# Side-chain changes in a minibinder against an Aerococcaceae integrase catalytic domain

The target, from an Aerococcaceae protein containing an integrase catalytic domain, is: MDFDFGEVKLEIAGKVRTYHLAVFASPASDFYWAYLYTNQKQDVFQEAHVQFFEMVGGVYQEVVYDNMRNVVTRFIGRSEKELNESLIKLSLYYGFEINVTNCFSGHEKGTVEGRVKHIRRQCFSKSYQFSSIEAARDHLTQQLIRLNQKSQIVEEKQYLLTYRPPFELAEMVQCRVNKYSIIQYETNAYSVPDYLVGHTVQLKVYPEYFVVYANHEEVCRHKK

The starting design, an 81-residue minibinder, is: MEMSKEELIEEFKKLMKTFKNRKKLLKFLKKVVKTSDGINLQIIERYLKRAEKLIKNGNPKIADKIIKAIMEFVLEVLIQQ

Predicted structure:
């Protein structure tokens, strides 16, 4: 299974913006899936995997990436690459192997680059104006059902790893509690119980909230 | 069941403070997998082999990041159970 992001310019609610298309493409089955996002930051990258594995009802044994920042945080000499920690944890949870290539081979049929271009052409060349992102997503989903009618996905599903519930992808962050019972996370300040003053707490950071832990016990939660 | 959940967490904390004995780490992780749902030992072994190769090639700090990610993941699974 190959993964990449693409970009598409859409007019949504009267505003023209660049949107981000997460694409999974299987060269073996000619099956592909895509979803539309407002960015391609690490939380969206991970959400795209969760949504894809849930939709397909299984986990591919391997996912192939290029040298994108969501995957490779640093290059070390010719052949060594430092992988993104959150992607390693996603791989550990679902059981898929991470394969990083310097380029997807050529203009071959079934390349993820070719699928990104095909989706833009087939789904958005004539229909690029929507009332909401949800409407654009619904349109994309309906087009993908049509485009996948001849795929071998049913046969390919026999070789997938067992599906697991959506991964609660949480970044683990350490924060020191100041003398005012406050922690700093990104640009904001959040209160914690007073008995934690002077201690370090662990934050389990989800897309819309985080959970504060002390001694492996939840002590509070905050909306981001 | 040789260890309670609390005993497993404490042993994990000790191993997180030191990366010196990867063979001991793998032996401990095998015990955790036997008592825990949601941990695939085969993929952990592949990552540990990658970490060993990185050390041989003179990149121990990057290997330590892989080991840290494994240990944090295992700890997260233990807390949720």
């Amino acid at each position: 299974m190959d993964f990449d992001f693409g970009e598409v310019k859409l007019e949504i609610a009267g505003k023209v913006r660049t949107y981000h298309l997460a694409v999974f493409a299987s060269p073996a089955s000619d099956f592909y899936w895509a979803y539309l996002y407002t960015n391609q930051k690490q939380d969206v990258f991970q959400e795209a995997h969760v949504q894809f594995f849930e939709m397909v009802g299984g986990v591919y044994q391997e996912v192939v990436y290029d040298n994108m920042r969501n995957v490779v945080t640093r290059f070390i000499g010719r052949s060594e690459k430092e992988l993104n920690e959150s992607l390693i944890k996603l791989s550990l949870y679902y059981g898929f192997e991470i394969n990083v290539t310097n380029c997807f081979s050529g203009h071959e049929k079934g390349t993820v680059e070719g699928r990104v271009k095909h989706i833009r052409r087939q789904c958005f060349s004539k229909s690029y104006q929507f009332s909401s992102i949800e409407a654009a997503r619904d349109h994309l989903t309906q087009q993908l059902i049509r485009l996948n009618q001849k795929s071998q996905i049913v046969e390919e599903k026999q070789y997938l790893l067992t599906y697991r519930p959506p991964f609660e992808l949480a970044e683990m962050v350490q924060c020191r509690v100041n003398k005012y019972s406050i922690i700093q996370y990104e640009t904001n300040a959040y209160s914690v119980p007073d008995y934690l003053v002077g201690h370090t707490v662990q934050l389990k950071v989800y897309p819309e909230y985080f959970v504060v832990y002390a001694n492996h016990e939840e002590v509070c939660r905050h909306k981001k | 069941m040789e260890m309670s959940k609390e005993e497993l967490i404490e042993e994990f904390k000790k191993l997180m403070k030191t990366f010196k004995n990867r063979k001991k780490l793998l032996k401990f992780l095998k015990k955790v997998v036997k008592t825990s749902d949601g941990i695939n030992l085969q993929i952990i072994e592949r990552y540990l082999k990658r970490a060993e190769k990185l050390i041989k090639n003179g990149n121990p700090k990057i290997a330590d990041k892989i080991i840290k990610a494994i240990m944090e993941f295992v700890l997260e699974v233990l807390i949720q159970q």

The site centres on a target helix bearing Glu85, Ile88, Lys89, Ser91, Leu92 and Tyr93, flanked by strands that supply the acidic Glu80, Glu82 and Glu97. The binder meets it with helices 3 and 4. All structures and outcomes here are computed, not measured. Each variant is compared with its parent, the best design so far.

## The target helix and its edges

The interaction between the target and the Tyr47→Val, Glu72→Arg, Glu76→Tyr variant is predicted to suffer greatly. Tyr47 had covered target Ile88 and Leu92 and hydrogen-bonded to Ser91, while Glu72 paired with target Lys89. Valine may be too short and arginine repelled, but no reliable binding mode emerges to confirm either.

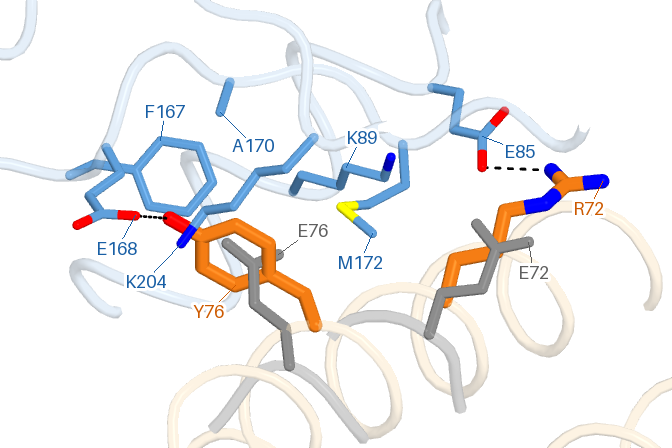
Binder Glu76→Tyr and Glu72→Arg near target Glu85, Lys89 and Lys204, with old side chains gray, new ones orange and target residues blue. Only one of the repeated predictions is pictured each time, with dashes for its possible hydrogen bonds; some don't hold up in repeat predictions, and the text doesn't count them.

The Arg50→Asn, Asn57→Pro, Glu76→Asp variant is modelled as a much weaker binder than the parent, with no dependable placement. The replaced residues at most grazed target Leu83 and Glu80, so contacts explain little. Proline may disturb helix 3.

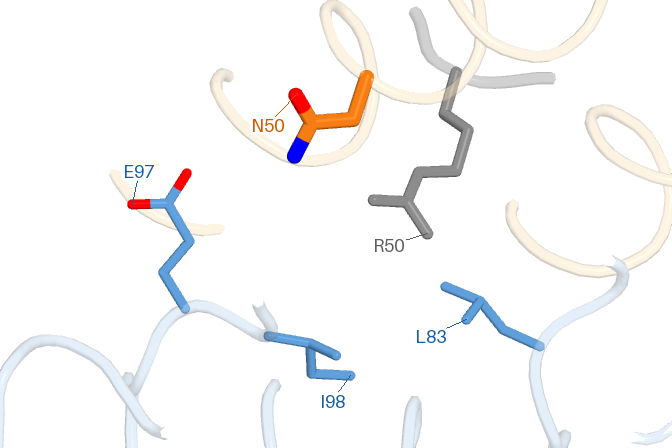
Binder Arg50→Asn near target Leu83, Glu97 and Ile98.

The complex formed with the binder bearing Ala69→Glu, Phe73→Ile and Leu75→His is predicted to be looser. Glu69 brings a like charge close to target Glu85. Ile73 still meets target Leu92 and Tyr93 but loses the ring's reach to Phe167, while position 75 stays outside the interface.

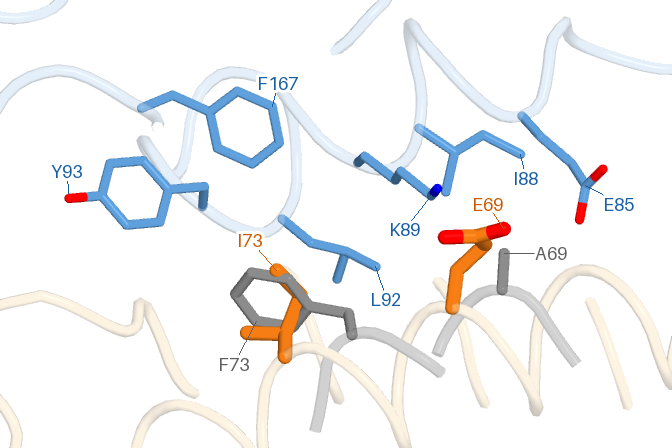
Binder Ala69→Glu and Phe73→Ile beside target Glu85, Leu92, Tyr93 and Phe167.

Introducing Lys13→Asn, Glu72→Leu and Glu76→Asp leaves predicted binding about the same. Leu72 trades the salt bridge to target Lys89 for contact with Met172, and Asp76 pairs with target Lys204. Lost contacts with target Glu82, Ile88 and Leu92 may offset these gains. The starting design remains the parent.

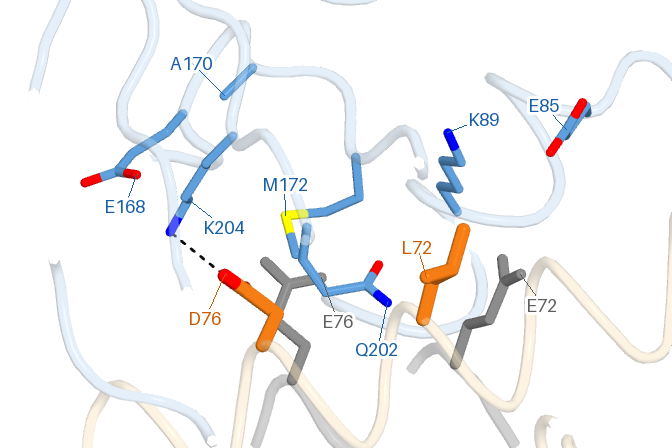
Binder Glu72→Leu and Glu76→Asp near target Lys89, Met172 and Lys204.

## The acidic flank and adjoining helix

With Leu54→Tyr, Lys65→Arg and Ala69→Gly, the modelled interaction suffers badly, and the binder finds no reliable position. The original residues met target Glu80, Glu82 and Ile88, respectively. Arginine conserves the charge, so tyrosine's bulk or glycine's poor helix propensity are plausible causes.

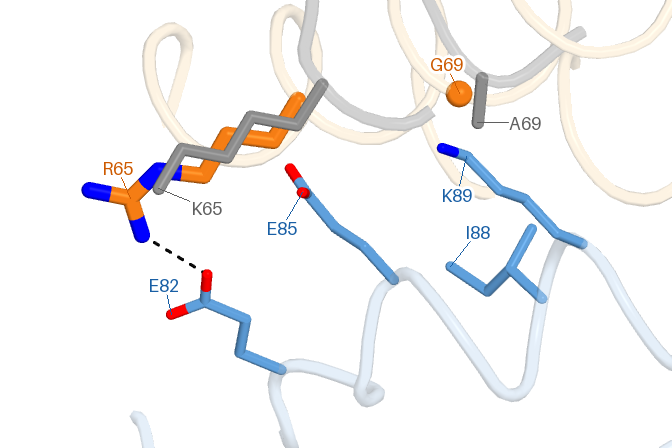
Binder Lys65→Arg and Ala69→Gly near target Glu82, Glu85 and Ile88.

The Arg50→Lys, Glu72→Asn, Ile79→Met variant is predicted to be the stronger binder. Lys50 forms a salt bridge with target Glu97, where arginine only brushed Leu83. Neutral Asn72 gives up the pairing with target Lys89 but turns a like-charge encounter with Glu85 into a hydrogen bond. Met79 makes no lasting contact, and binder Lys65 loses its bridge to target Glu82. Better charge matching may explain the gain, and all three substitutions are carried forward.

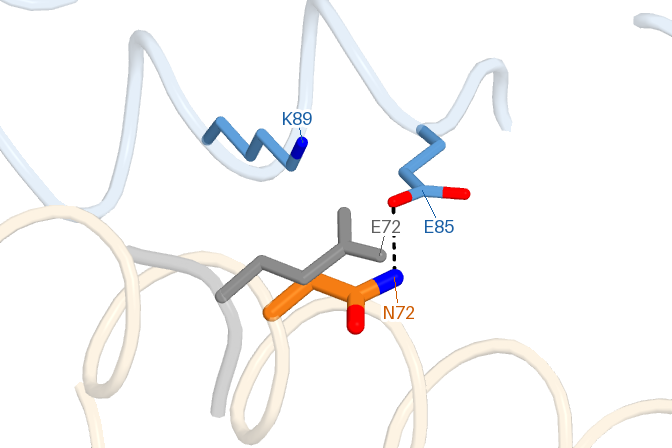
Binder Glu72→Asn beside target Glu85 and Lys89.

The complex bearing Ile43→Tyr, Leu54→Gln and Phe73→Arg is expected to be far looser, and its geometry is uncertain. Ile43 and Phe73 both rested against target Leu92. Arginine would put a charge on this nonpolar surface near target Lys89, and tyrosine may crowd target Gly95.

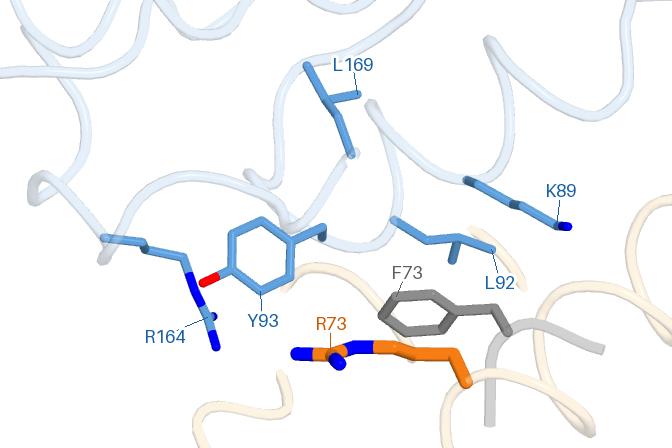
Binder Phe73→Arg near target Lys89, Leu92 and Tyr93.

Introducing Tyr47→Phe, Lys53→Arg and Ala69→His raises predicted binding. Phe47 gives up the hydrogen bond to target Ser91, keeps the nonpolar contacts and adds Ile98. Arg53 forms a new salt bridge with target Glu80. His69 hydrogen-bonds to target Glu85 and extends the contact at Ile88 to Lys89.

The binder also shifts: its Asn40 bonds to the backbone of target Gly95, its Ile43 leaves target Leu92 for Phe96 and Glu97, and its Lys50 switches from target Glu97 to Glu80. No single substitution can be credited, and this variant becomes the parent.

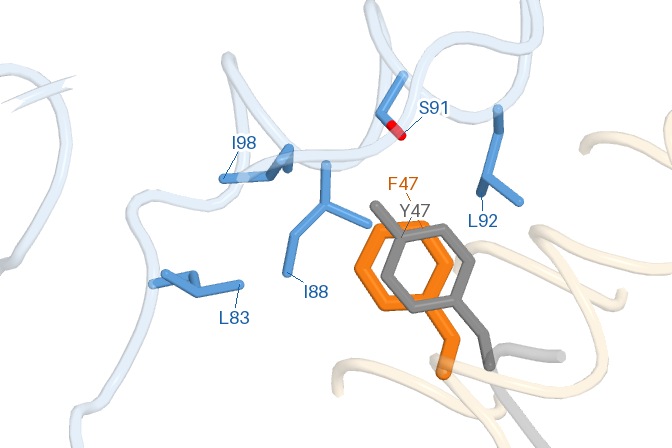
Binder Tyr47→Phe among target Ile88, Ser91, Leu92 and Ile98.

## The strands around Glu80 and Glu97

Predicted interaction with the target suffers greatly in the Arg46→Asn, Arg53→Trp, Ile62→Asn variant. Salt bridges to target Glu97 and Glu80 disappear, although Trp53 lies against Ile76 and Glu80. Asn62 only skims target Ile76 and Glu82, which isoleucine had covered. Added bulk apparently cannot offset these losses.

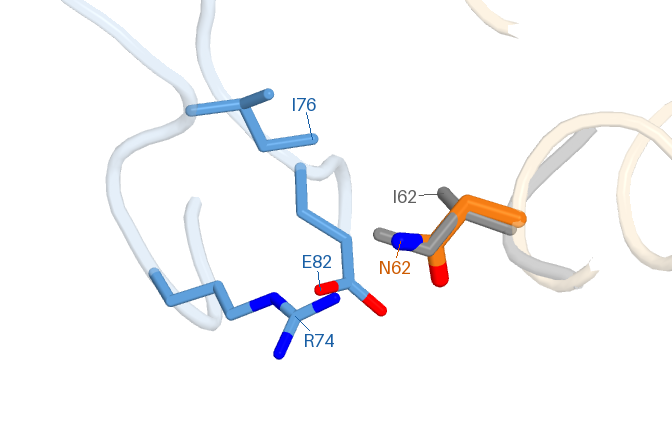
Binder Ile62→Asn near target Arg74, Ile76 and Glu82.

The Lys50→Trp, His69→Ala, Met79→Asn variant is computed to bind more weakly than the parent. Trp50 keeps contact with target Leu83 and hydrogen-bonds to Glu80, but lacks lysine's salt bridge and its bond to the Lys81 backbone. Ala69 loses the hydrogen bond to target Glu85 and scarcely reaches Ile88. Position 79 stays uninvolved, so the lost polar contacts are the likelier cause.

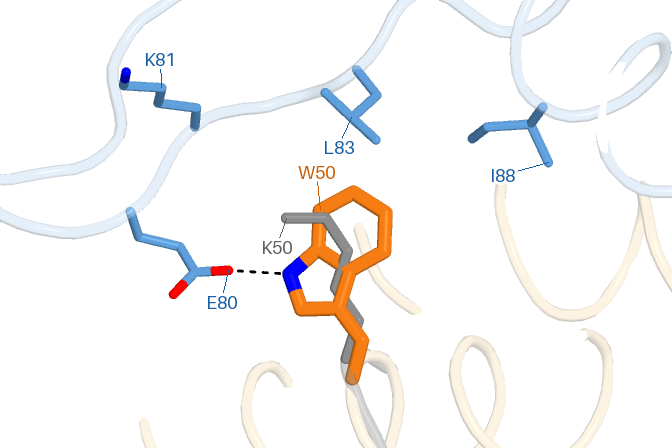
Binder Lys50→Trp near target Glu80, Lys81 and Leu83.

## The nonpolar patch around Leu92

The complex with the Phe47→Thr, Ile70→Trp, Phe73→Val binder is predicted to be much looser, with no trustworthy arrangement. All three original side chains touched target Leu92. Two rings give way to short β-branched residues, and tryptophan may be too large for the space isoleucine filled.

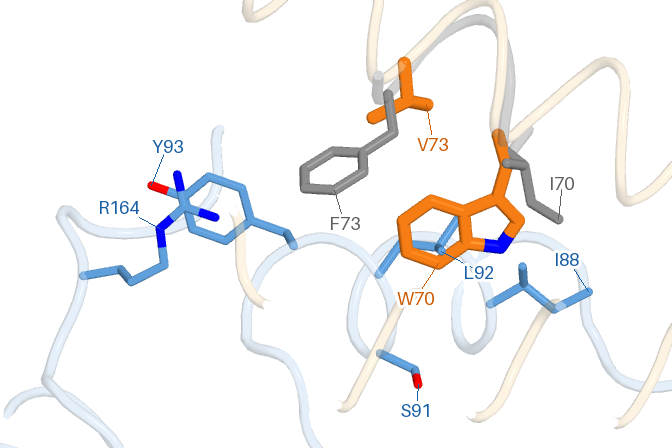
Binder Phe73→Val and Ile70→Trp, overlaid on the parent's pose, near target Ile88, Leu92 and Tyr93.

Introducing Asn40→Gly, Phe47→Tyr and Leu54→Phe sharply lowers predicted binding. Tyr47 regains the hydrogen bond to target Ser91 but loses Ile98. Gly40 no longer holds the backbone of target Gly95, and Phe54 meets target Ile76 instead of Glu80. Binder Ile43 and Lys50 also lose contacts, suggesting that both flanks loosen.

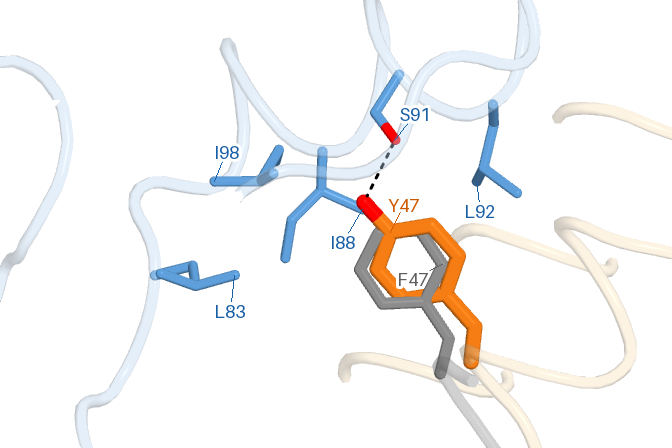
Binder Phe47→Tyr among target Ile88, Ser91, Leu92 and Ile98.

The modelled interaction of the Arg46→Gln, Phe47→Leu, Leu54→Ala variant suffers heavily. Gln46 exchanges the salt bridge with target Glu97 for a hydrogen bond to the Ile98 backbone. Leu47 retains only target Leu92, apparently unable to span the patch as the ring did. Ala54 hardly reaches target Glu80, and binder Lys50 loses its bridge there.

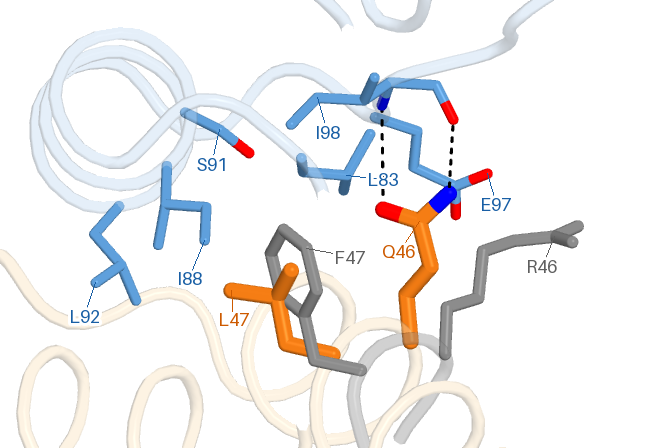
Binder Phe47→Leu and Arg46→Gln near target Ile88, Leu92, Glu97 and Ile98.

The Lys65→Tyr, Phe73→Met, Met79→Gln variant is expected to be far weaker than the parent and cannot be placed reliably. Tyrosine cannot reproduce lysine's salt bridge with target Glu82, and flexible methionine may cover target Leu92 and Tyr93 less well than a flat ring.

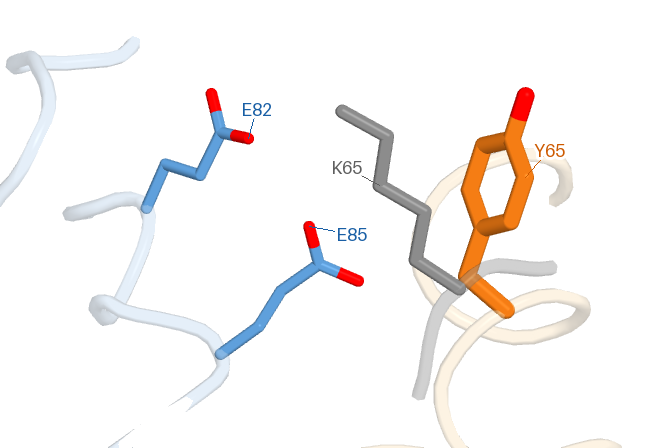
Binder Lys65→Tyr, overlaid on the parent's pose, near target Glu82 and Glu85.

## The patch and its polar rim

With Asn40→Tyr, Phe47→Met and Ile62→Asn, the predicted complex is far looser. The binder sits differently, with Met47 touching only target Leu92. Position 40 loses target Gly95, and position 62 loses target Ile76 and Glu82, so the new placement may reflect lost anchors on both sides.

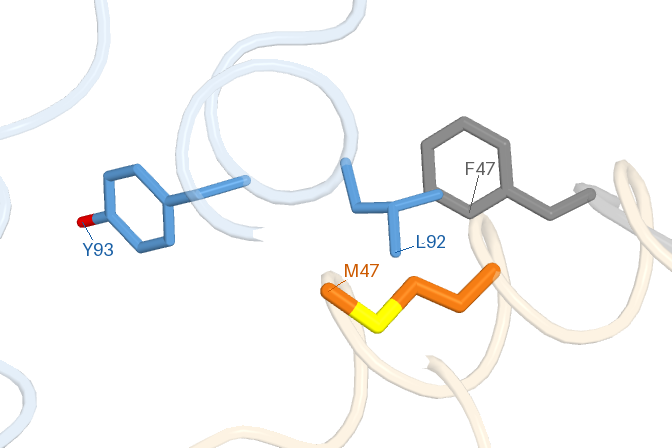
Binder Phe47→Met near target Leu92 and Tyr93, with the parent overlaid on the new pose.

Introducing Phe19→Lys, Gln42→Pro and Phe47→Tyr lowers predicted binding. Tyr47 again gains the bond to target Ser91 and loses Ile98, while binder Ile70 loses target Leu92. The hydroxyl may hinder close packing. Positions 19 and 42 make no regular target contact, but could affect the fold, particularly with proline in helix 3.

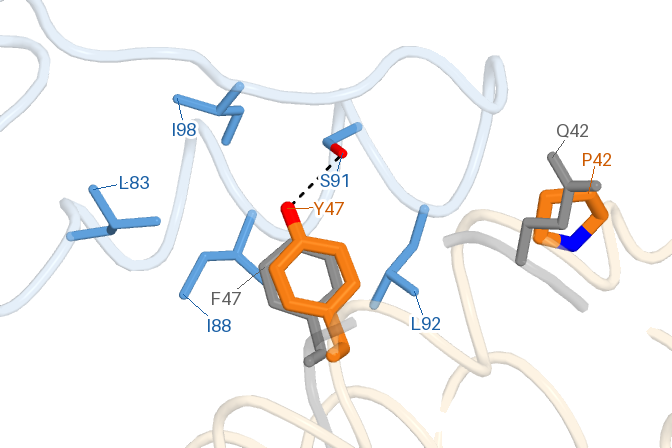
Binder Phe47→Tyr and Gln42→Pro, with target Ile88, Ser91, Leu92 and Ile98.

The interaction between the target and the Arg46→Glu, Arg53→Ile, Phe73→Leu variant is predicted to suffer severely, leaving no credible binding mode. Glu46 would face a like charge in target Glu97, Ile53 cannot form the salt bridge to target Glu80, and Leu73 offers no ring to target Leu92 and Tyr93.

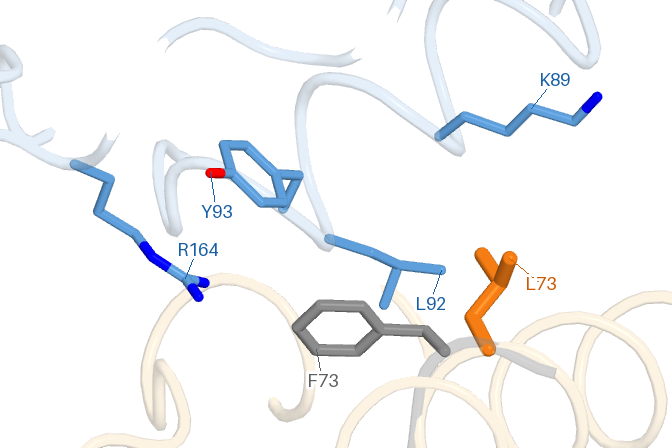
Binder Phe73→Leu, overlaid on the parent's pose, near target Lys89, Leu92 and Tyr93.

## What the target wants from a binder

The best design carries Tyr47→Phe, Arg50→Lys, Lys53→Arg, Ala69→His, Glu72→Asn and Ile79→Met. It has a confidently modelled interface and is predicted to bind far better than the starting design.

Its sequence is: MEMSKEELIEEFKKLMKTFKNRKKLLKFLKKVVKTSDGINLQIIERFLKKAERLIKNGNPKIADKIIKHIMNFVLEVLMQQ

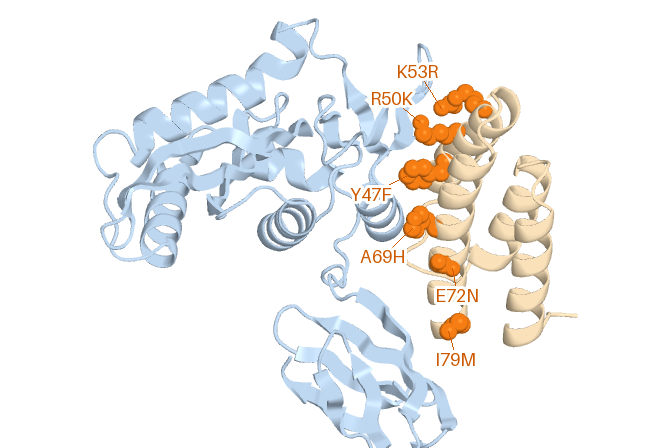
The final complex, with the target pale blue, the binder pale orange and side chains that differ from the start as orange spheres.

Because substitutions always came in groups, individual preferences remain inferences. At the centre, the predictions favor nonpolar cover over target Leu92: binder Phe47 spanning target Ile88 to Ile98, binder Ile70 alongside, and binder Phe73 reaching target Tyr93.

Around this patch, they favor positive charges, with binder Arg46 facing target Glu97, Lys50 and Arg53 facing target Glu80, and Lys65 facing target Glu82. Target Glu85 suits a hydrogen-bond donor such as binder His69. Binder Asn40 and the Gly38 backbone hold target Gly95 and Arg164, respectively, while medium-sized aliphatic residues at binder positions 43, 54 and 62 fit against the flanks.

The predictions discourage non-aromatic residues at binder positions 47 and 73, acids facing the target's glutamates, and loss of the basic rim. Proline in helix 3 and glycine in helix 4 also appear only in variants predicted to bind more weakly.